A minibinder against a predicted kinase from Eubacteriales

A threonine, with both a methyl group and a hydroxyl to offer a partner, stands out on one helix of this target, a predicted kinase from Eubacteriales. Around it lie acidic residues, leucines and a valine-rich strand.

The target sequence is: MAKVIMTCGRICCGKSTYARKLQENRNAVVLSIDDITLTLFPEGAGEMHDTYVLRAEQYLLSLSLQILESGVDVILDWGLWTRAQRDRLRAFYTGHGVENEIHYLRLSPEEWERRIRKRNAEQNKEEPQSYYVDEGLLRKVDSLFEEPSDTETDLLIEA

The starting binder, a 94-residue helical miniprotein, is: GDDEEEREERRRRLAKLFNAIMKAFRQIASLILASEARRRRGGGDSEEDRERERRIRRELISLALALLEAALSADFDRAERYLREFDELFDEAR

Modelled complex:
């Protein structure tokens, strides 16, 4: 039976790179919520932002079950910043009888700082791959991160 | 045997289609980001240009959704046709 891999880590920890590496080694698809929300809400959603993100997540969860039924593994490239978010996803997949794993990508503070600087330099390119986010906002988003416990983590990746 | 090999090949084809679908959404997002970057640099787009861009985006999204439906139905012929149509329109749009 196909399974779900949920990637987890601080912002700029390399979740997208890791997800694509996993996908290359198996019959799997990477579901990236950012790609969907950028497509659906290019101007942003204002006060509706959290609501629209929640609705997109609900749809992608339903879609993931259909993909899993076809025998293709699903890799979630989502934020998964808080324990509550991770608990909800685990309960959802467990409730549907789907094997699920949390892969935690851990960074030293020094490596994280280096990646923040590199990301800022790359965002000045003419063909951006993501929204520009200054270093101050990146640090605010990082403050939302709740590190998973050892018992919550199925695989630890040290960077 | 042969049945297992056929099931694995089918899974491989489906995985490729699902990944192509997610790539299609990334490509649509890249058009949006590029358009926003041009406008921030002081681009004075006409209303006709903005309407054309919106129309093309809607058509690309429609094709991506049609491709998704075909993949979920394992209709590889339709899925491959929709993917070609998407790629052609995207190449014209960027």
């Amino acid at each position: 039976m196909a399974k779900v891999i949920m990637t987890c880590g601080r912002i700029c920890c390399g979740k997208s790179t890791y997800a694509r590496k996993l996908q290359e080694n198996r019959n799997a698809v990477v579901l990236s919520i950012d790609d969907i929300t950028l497509t659906l809400f290019p101007e942003g959603a204002g006060e509706m932002h959290d609501t629209y993100v929640l609705r997109a997540e609900q749809y992608l969860l339903s879609l993931s079950l259909q993909i899993l039924e076809s025998g293709v593994d699903v890799i979630l490239d989502w934020g998964l910043w808080t324990r509550a978010q991770r608990d909800r996803l685990r309960a959802f997949y467990t409730g549907h009888g789907v094997e699920n794993e949390i892969h935690y990508l851990r960074l030293s503070p020094e490596e994280w700082e280096r990646r923040i600087r590199k990301r800022n330099a790359e965002q000045n390119k003419e063909e951006p791959q993501s929204y520009y986010v200054d270093e101050g906002l990146l640090r605010k988003v990082d403050s939302l991160f709740e590190e998973p416990s050892d018992t919550e983590t199925d695989l630890l990746i040290e960077a | 045997g042969d049945d297992e090999e056929e099931r694995e090949e089918r899974r491989r084809r489906l995985a490729k289609l699902f990944n192509a679908i997610m790539k299609a959404f990334r490509q649509i997002a890249s058009l949006i980001l590029a358009s926003e970057a041009r406008r921030r640099r002081g681009g004075g787009d006409s209303e006709e240009d903005r309407e054309r861009e919106r129309r093309i985006r809607r058509e690309l999204i429609s094709l991506a959704l049609a491709l998704l439906e075909a993949a979920l139905s394992a209709d590889f012929d339709r899925a491959e046709r929709y993917l070609r149509e998407f790629d052609e329109l995207f190449d014209e749009a960027r």

All structures and shifts in binding described here are computed, not measured.

That threonine is the target's T39. The binder's first helix runs across the site from the target's N27 to P42, while its second helix meets the target's T39, L63 and Q66. Each round changes the incumbent, the best design so far. Changes are always in the binder, and target residues are identified as such. Because changes come in groups, none can take sole credit or blame.

Round 1 makes I32G, L33R and I56V. I32 rests against the target's L38, T39 and P42, L33 against its P128 and S130, and I56 has no lasting contact. If we swap in this variant, does the binder hold on any differently? Yes, it is predicted to hold on far better, and it becomes the incumbent. G32 only grazes the target's P42, R33 brushes its L38, P42 and Y131, and V56 stays clear. The binder's E36 now reaches the target's P42 and E43. Removing bulk at 32 may let this end of the helix settle closer.

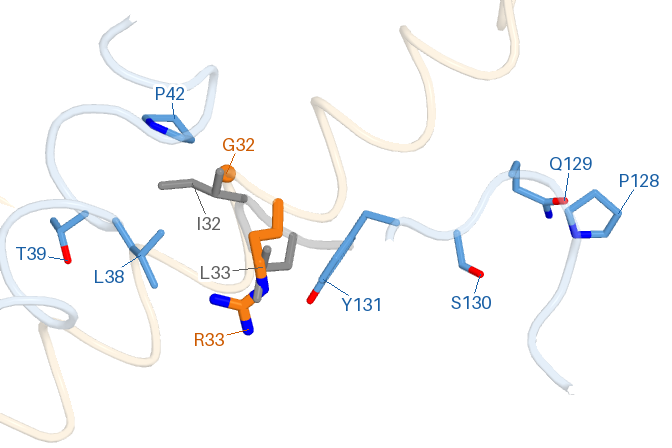
L33R and I32G near the target's L38, T39, P42 and P128 to Y131, with old side chains gray, new ones orange and target residues blue. Dashes in these pictures mark polar contacts in a single prediction; a bond that most other predictions lack is treated as absent in the text.

Round 2 makes A29E, G32M and R41Y. A29 touches the target's L38, G32 skims its P42, and R41 has no regular partner. What does this do to predicted binding? It weakens it greatly. E29 keeps the contact but puts a negative charge near the target's D35. M32 lies against the target's T39 and P42, Y41 stays free, and the binder's E36 loses its contacts. Charge repulsion and renewed bulk at 32 are both plausible causes.

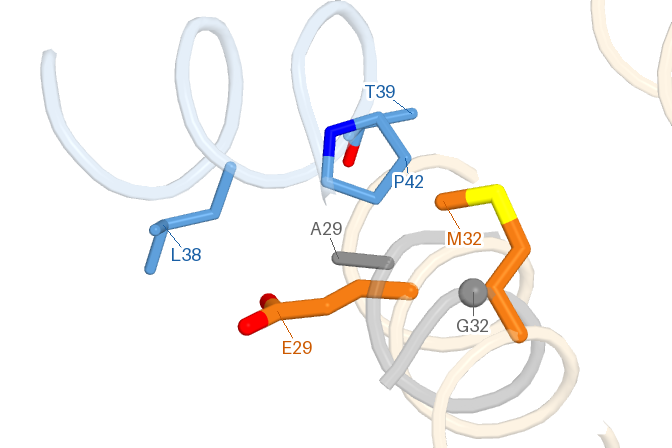
A29E and G32M beside the target's L38, T39 and P42.

Round 3 makes F25L, S35A and E36V. F25 lies against the target's D35, I36 and T39, with a backbone hydrogen bond to T39. S35 has no lasting contact, and E36 meets the target's P42 and like-charged E43. In the model, does the complex tighten or loosen? It tightens, and this variant becomes the incumbent. L25 keeps the hydrogen bond and the contact with the target's D35, while A35 stays clear. V36 covers the target's P42 and E43 without a charge, and the binder's R39 forms a salt bridge to E43. Trading repulsion for attraction probably helps.

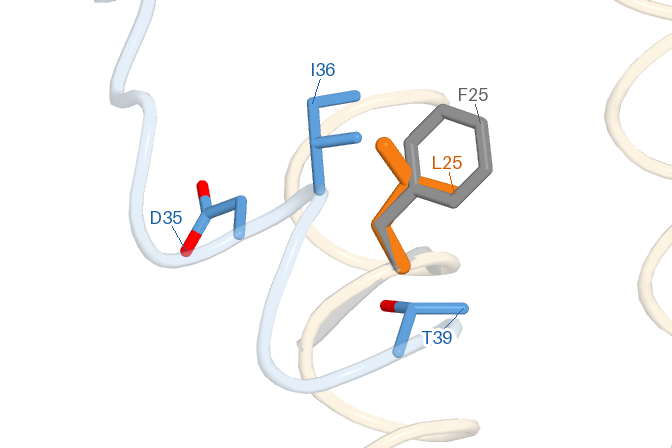
F25L with the target's D35, I36 and T39.

Round 4 makes R40E, R41H and L68F. Neither arginine has a steady partner, and L68 rests on the target's L63. Would this be a gain or a loss for predicted binding? A loss. F68 still meets the target's L63, and E40 and H41 remain unengaged, so the contacts offer no explanation. The ring may fit less well, or losing positive charge may matter near the target's acidic residues.

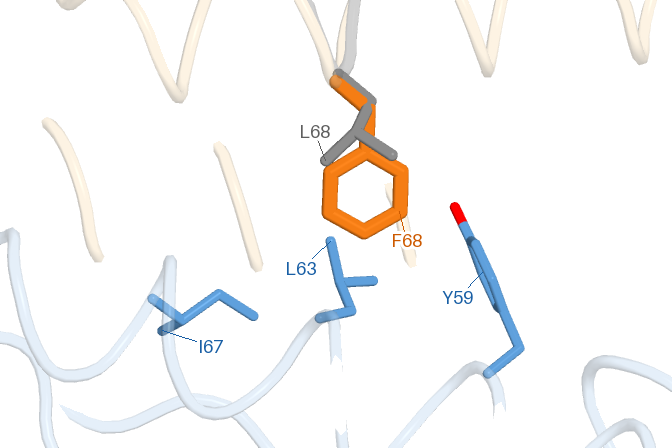
L68F beside the target's Y59, L63 and I67.

Round 5 makes M22W, A29E and R33L. M22 touches the target's L31 and D35, A29 its L38, and R33 brushes its L38 and P42. Is modelled binding up, down or flat? Down, by a long way. W22 extends to the target's L60 and L63, and L33 meets its P42, P128 and Q129, yet the added contact brings no net benefit. E29 again sits near the target's D35, making repulsion a likely contributor.

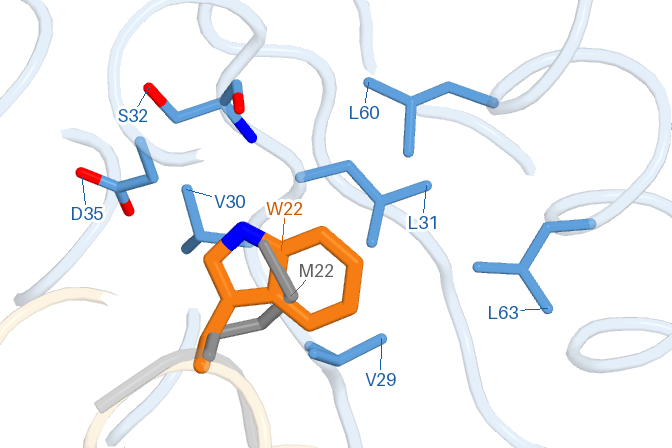
M22W among the target's V29 to S32, D35, L60 and L63.

Round 6 makes L25F, I28L and R39A. L25 touches the target's D35 and bonds through its backbone to the target's T39, which I28 also touches. R39 pairs with the target's E43. What is the verdict on predicted binding? Detrimental. F25 meets the target's I36 and T39 and keeps the hydrogen bond, and L28 still reaches T39. A39 cannot make the salt bridge, a likely cost, and the binder's M22 also leaves the target's D35.

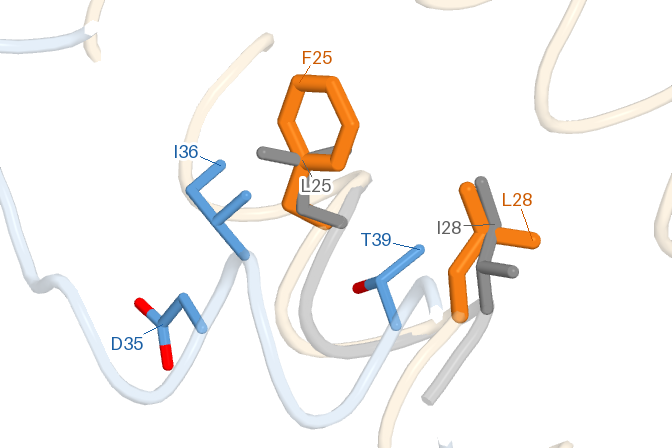
L25F and I28L against the target's D35, I36 and T39.

Round 7 makes E8D, F18L and A29G. E8 hydrogen-bonds to the target's N27, F18 sits among its V29, I67 and V72, and A29 touches its L38. With these swapped in, does the binder's grip differ? Yes, it is predicted to lose some hold. D8 hardly reaches the target's N27, and G29 only skims its L38 and T39. L18 loses the target's V72, although the binder's L14 picks it up. The shorter side chains seem to leave the interface underfilled.

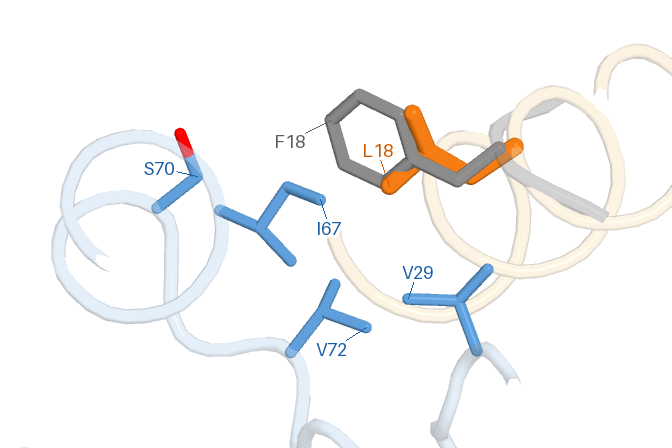
F18L with the target's V29, I67, S70 and V72.

Round 8 makes R12V, R57N and L72F. R12 brushes the target's N27, R57 its T39 and P42, and L72 rests on its L63 and Q66. What happens to computed binding? It weakens sharply. V12 still grazes the target's N27, N57 loses touch, and F72 adds the target's I67. Elsewhere, the binder's E8 loses its hydrogen bond and M22 leaves the target's D35. The larger ring may nudge the binder out of position.

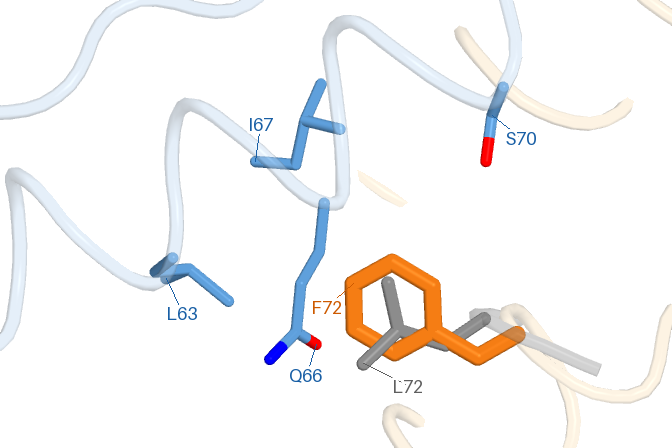
L72F beside the target's L63, Q66, I67 and S70.

Round 9 makes M22Q, L25M and L72A. M22 touches the target's L31 and D35, L25 its D35 and T39, and L72 its L63 and Q66. Does the modelled complex tighten or loosen? It loosens greatly. The binder cannot be placed reliably, so its new contacts are unknown. A polar glutamine and a small alanine plausibly weaken hydrophobic contact on both helices.

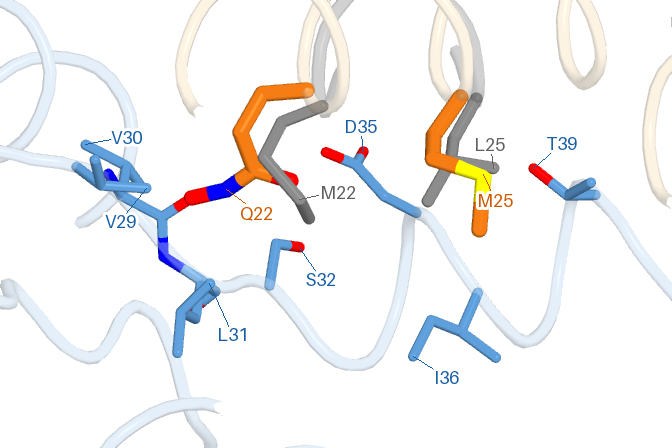
M22Q and L25M near the target's V29 to S32, D35, I36 and T39.

Round 10 makes A15M, F18W and L25N. A15 sits against the target's N27 and V72, F18 among its V29, I67 and V72, and L25 by its D35 and T39. Is this a predicted gain or loss? A large loss, with no trustworthy arrangement of the complex. Enlarging both 15 and 18 may crowd the target's V72, and asparagine is a poor helix former.

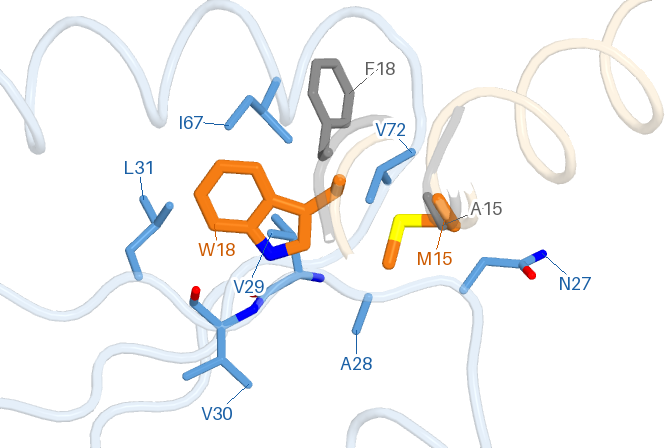
F18W and A15M, laid onto the earlier design's pose, with the target's N27 to L31, I67 and V72.

Round 11 makes R11Q, A15V and R41L. R11 touches the target's G71, A15 its N27 and V72, and R41 is free. Up, down or flat for predicted binding? Down. Q11 and V15 keep those partners and L41 gains none, but the binder's E8 and N19 lose their hydrogen bonds to the target's N27 and A28 backbone. Branched valine may prop the helix away from the strand.

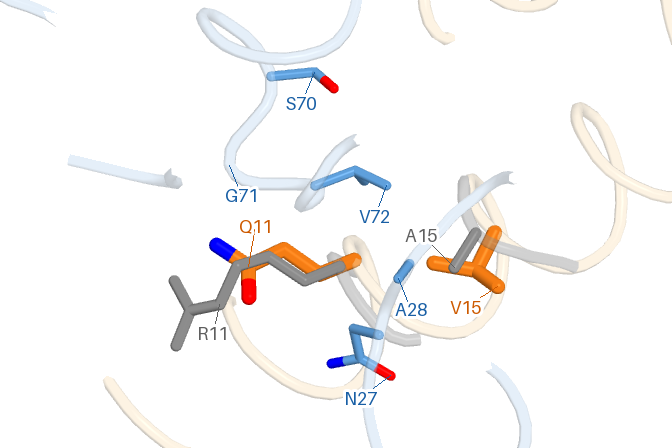
A15V and R11Q beside the target's N27, A28, S70, G71 and V72.

Round 12 makes L14W, R26K and L68A. L14 grazes the target's S70 and V72, R26 forms a salt bridge with its D35, and L68 rests on its L63. The model's verdict? Strongly detrimental, and the binder's position becomes uncertain. Lysine retains the charge, so crowding at 14 or lost hydrophobic contact at 68 may matter more.

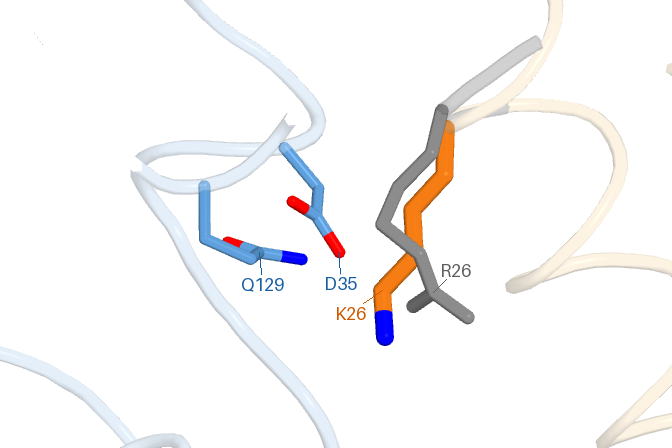
R26K with the target's D35 and Q129.

Round 13 makes R26H, A29V and R33F. R26 pairs with the target's D35, A29 touches its L38, and R33 skims its L38 and P42. Does the binder hold on any differently with this set? Yes, its predicted hold is weaker. V29 adds the target's T39, and F33 spreads over its L38, P128, Q129 and Y131. However, H26 offers a hydrogen bond in place of the salt bridge, and the binder's L25 loses its backbone bond to the target's T39. These polar losses may outweigh the added contact.

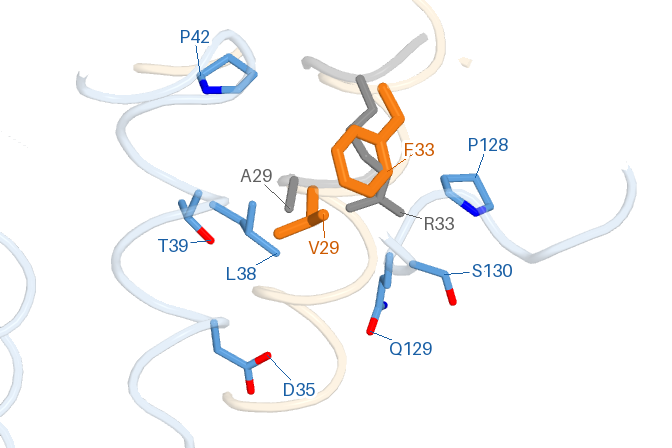
R33F and A29V near the target's D35, L38, T39, P42 and P128 to S130.

Round 14 makes E8K, F18R and R33L. E8 bonds to the target's N27, F18 nestles among its V29, I67 and V72, and R33 brushes its L38 and P42. What does this do to modelled binding? It weakens it severely, leaving no dependable placement. Putting charged arginine into a hydrophobic patch is the likeliest cause.

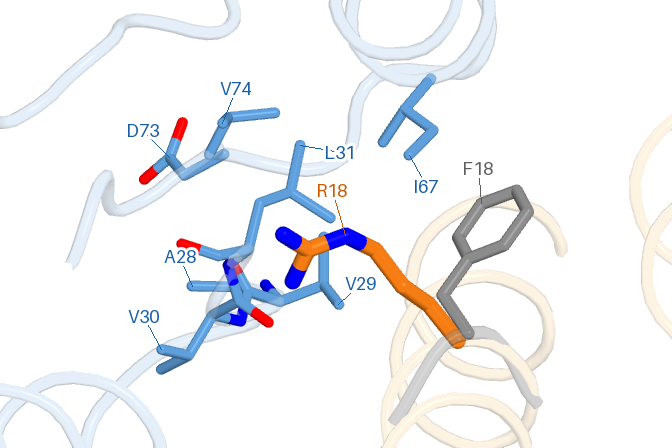
F18R, laid onto the earlier design's pose, with the target's A28 to L31, I67, D73 and V74.

Round 15 makes R12H, F18L and M22L. R12 grazes the target's N27, F18 touches its V29, I67 and V72, and M22 its L31 and D35. Is the computed complex tighter or looser? Much looser. H12 gains a hydrogen bond to the target's N27, but L18 again loses the target's V72, and L22 trades its L31 and D35 for V29. Leucine apparently replaces neither phenylalanine's breadth nor methionine's reach.

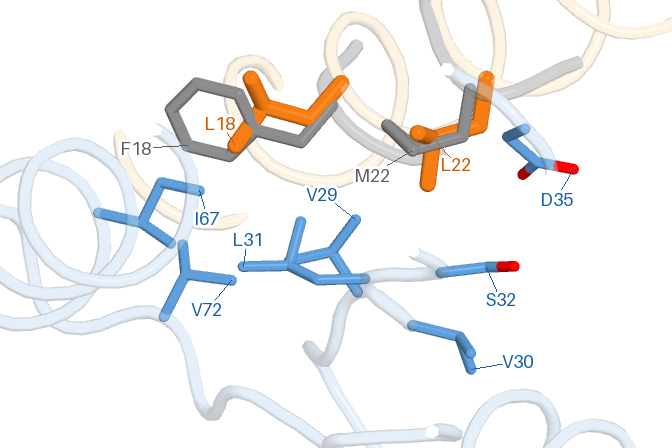
M22L and F18L with the target's V29 to S32, D35, I67 and V72.

Round 16 makes N19K, M22I and R26I. N19 touches the target's Q23 and V29 and bonds to its A28 backbone. M22 meets the target's L31 and D35, and R26 pairs with that aspartate. A gain or a loss for predicted binding? A heavy loss, with the binder's placement unresolved. Isoleucine cannot make the salt bridge, and lysine is probably too long to reproduce the asparagine's bond.

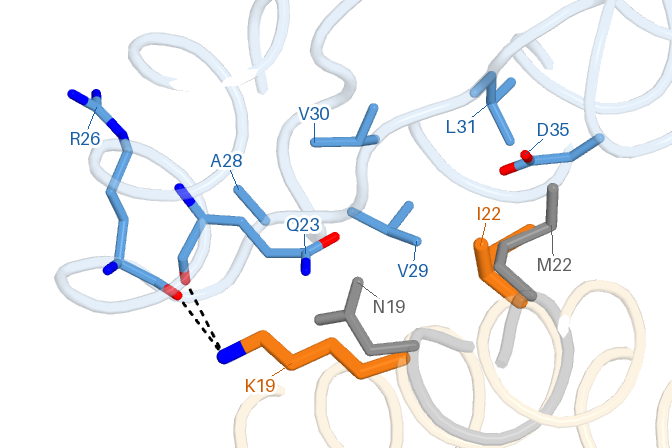
N19K and M22I near the target's Q23, R26, A28 to L31 and D35.

The best design is the one from round 3, carrying F25L, I32G, L33R, S35A, E36V and I56V. It is predicted to bind far better than the start, and its interface is modelled with confidence.

Its sequence is: GDDEEEREERRRRLAKLFNAIMKALRQIASLGRAAVARRRRGGGDSEEDRERERRVRRELISLALALLEAALSADFDRAERYLREFDELFDEAR

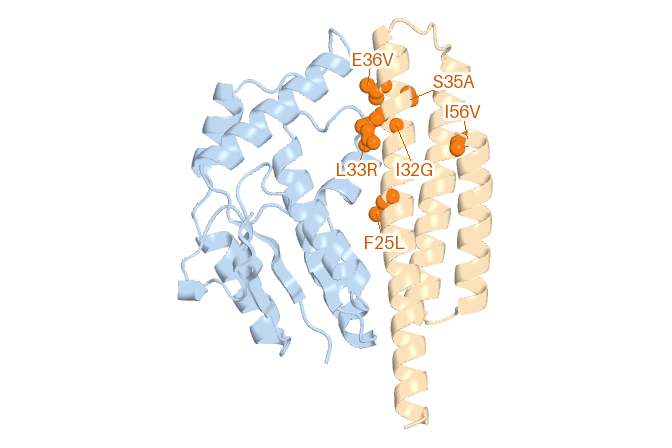
The final complex, with the target pale blue, the binder pale orange and side chains that differ from the start as orange spheres.

Along the target's strand, the predictions favor phenylalanine at binder position 18 for the patch formed by the target's V29, I67 and V72, small alanine at 15, and methionine at 22 against the target's L31. The binder's E8 and N19 supply hydrogen bonds alongside, and leucines at 68 and 72 cover the target's L63.

Around the target's T39, they favor keeping the backbone bond from the binder's L25, isoleucines at 28 and 61, and little bulk at 29 and 32, with alanine and glycine respectively. The target's D35 and E43 are best met by arginines at binder positions 26 and 39, with uncharged valine at 36.

With the caution that no change is tested alone, the predictions disfavor acids at 29 or 36, charge at 18, and enlarging side chains merely to touch more of the target.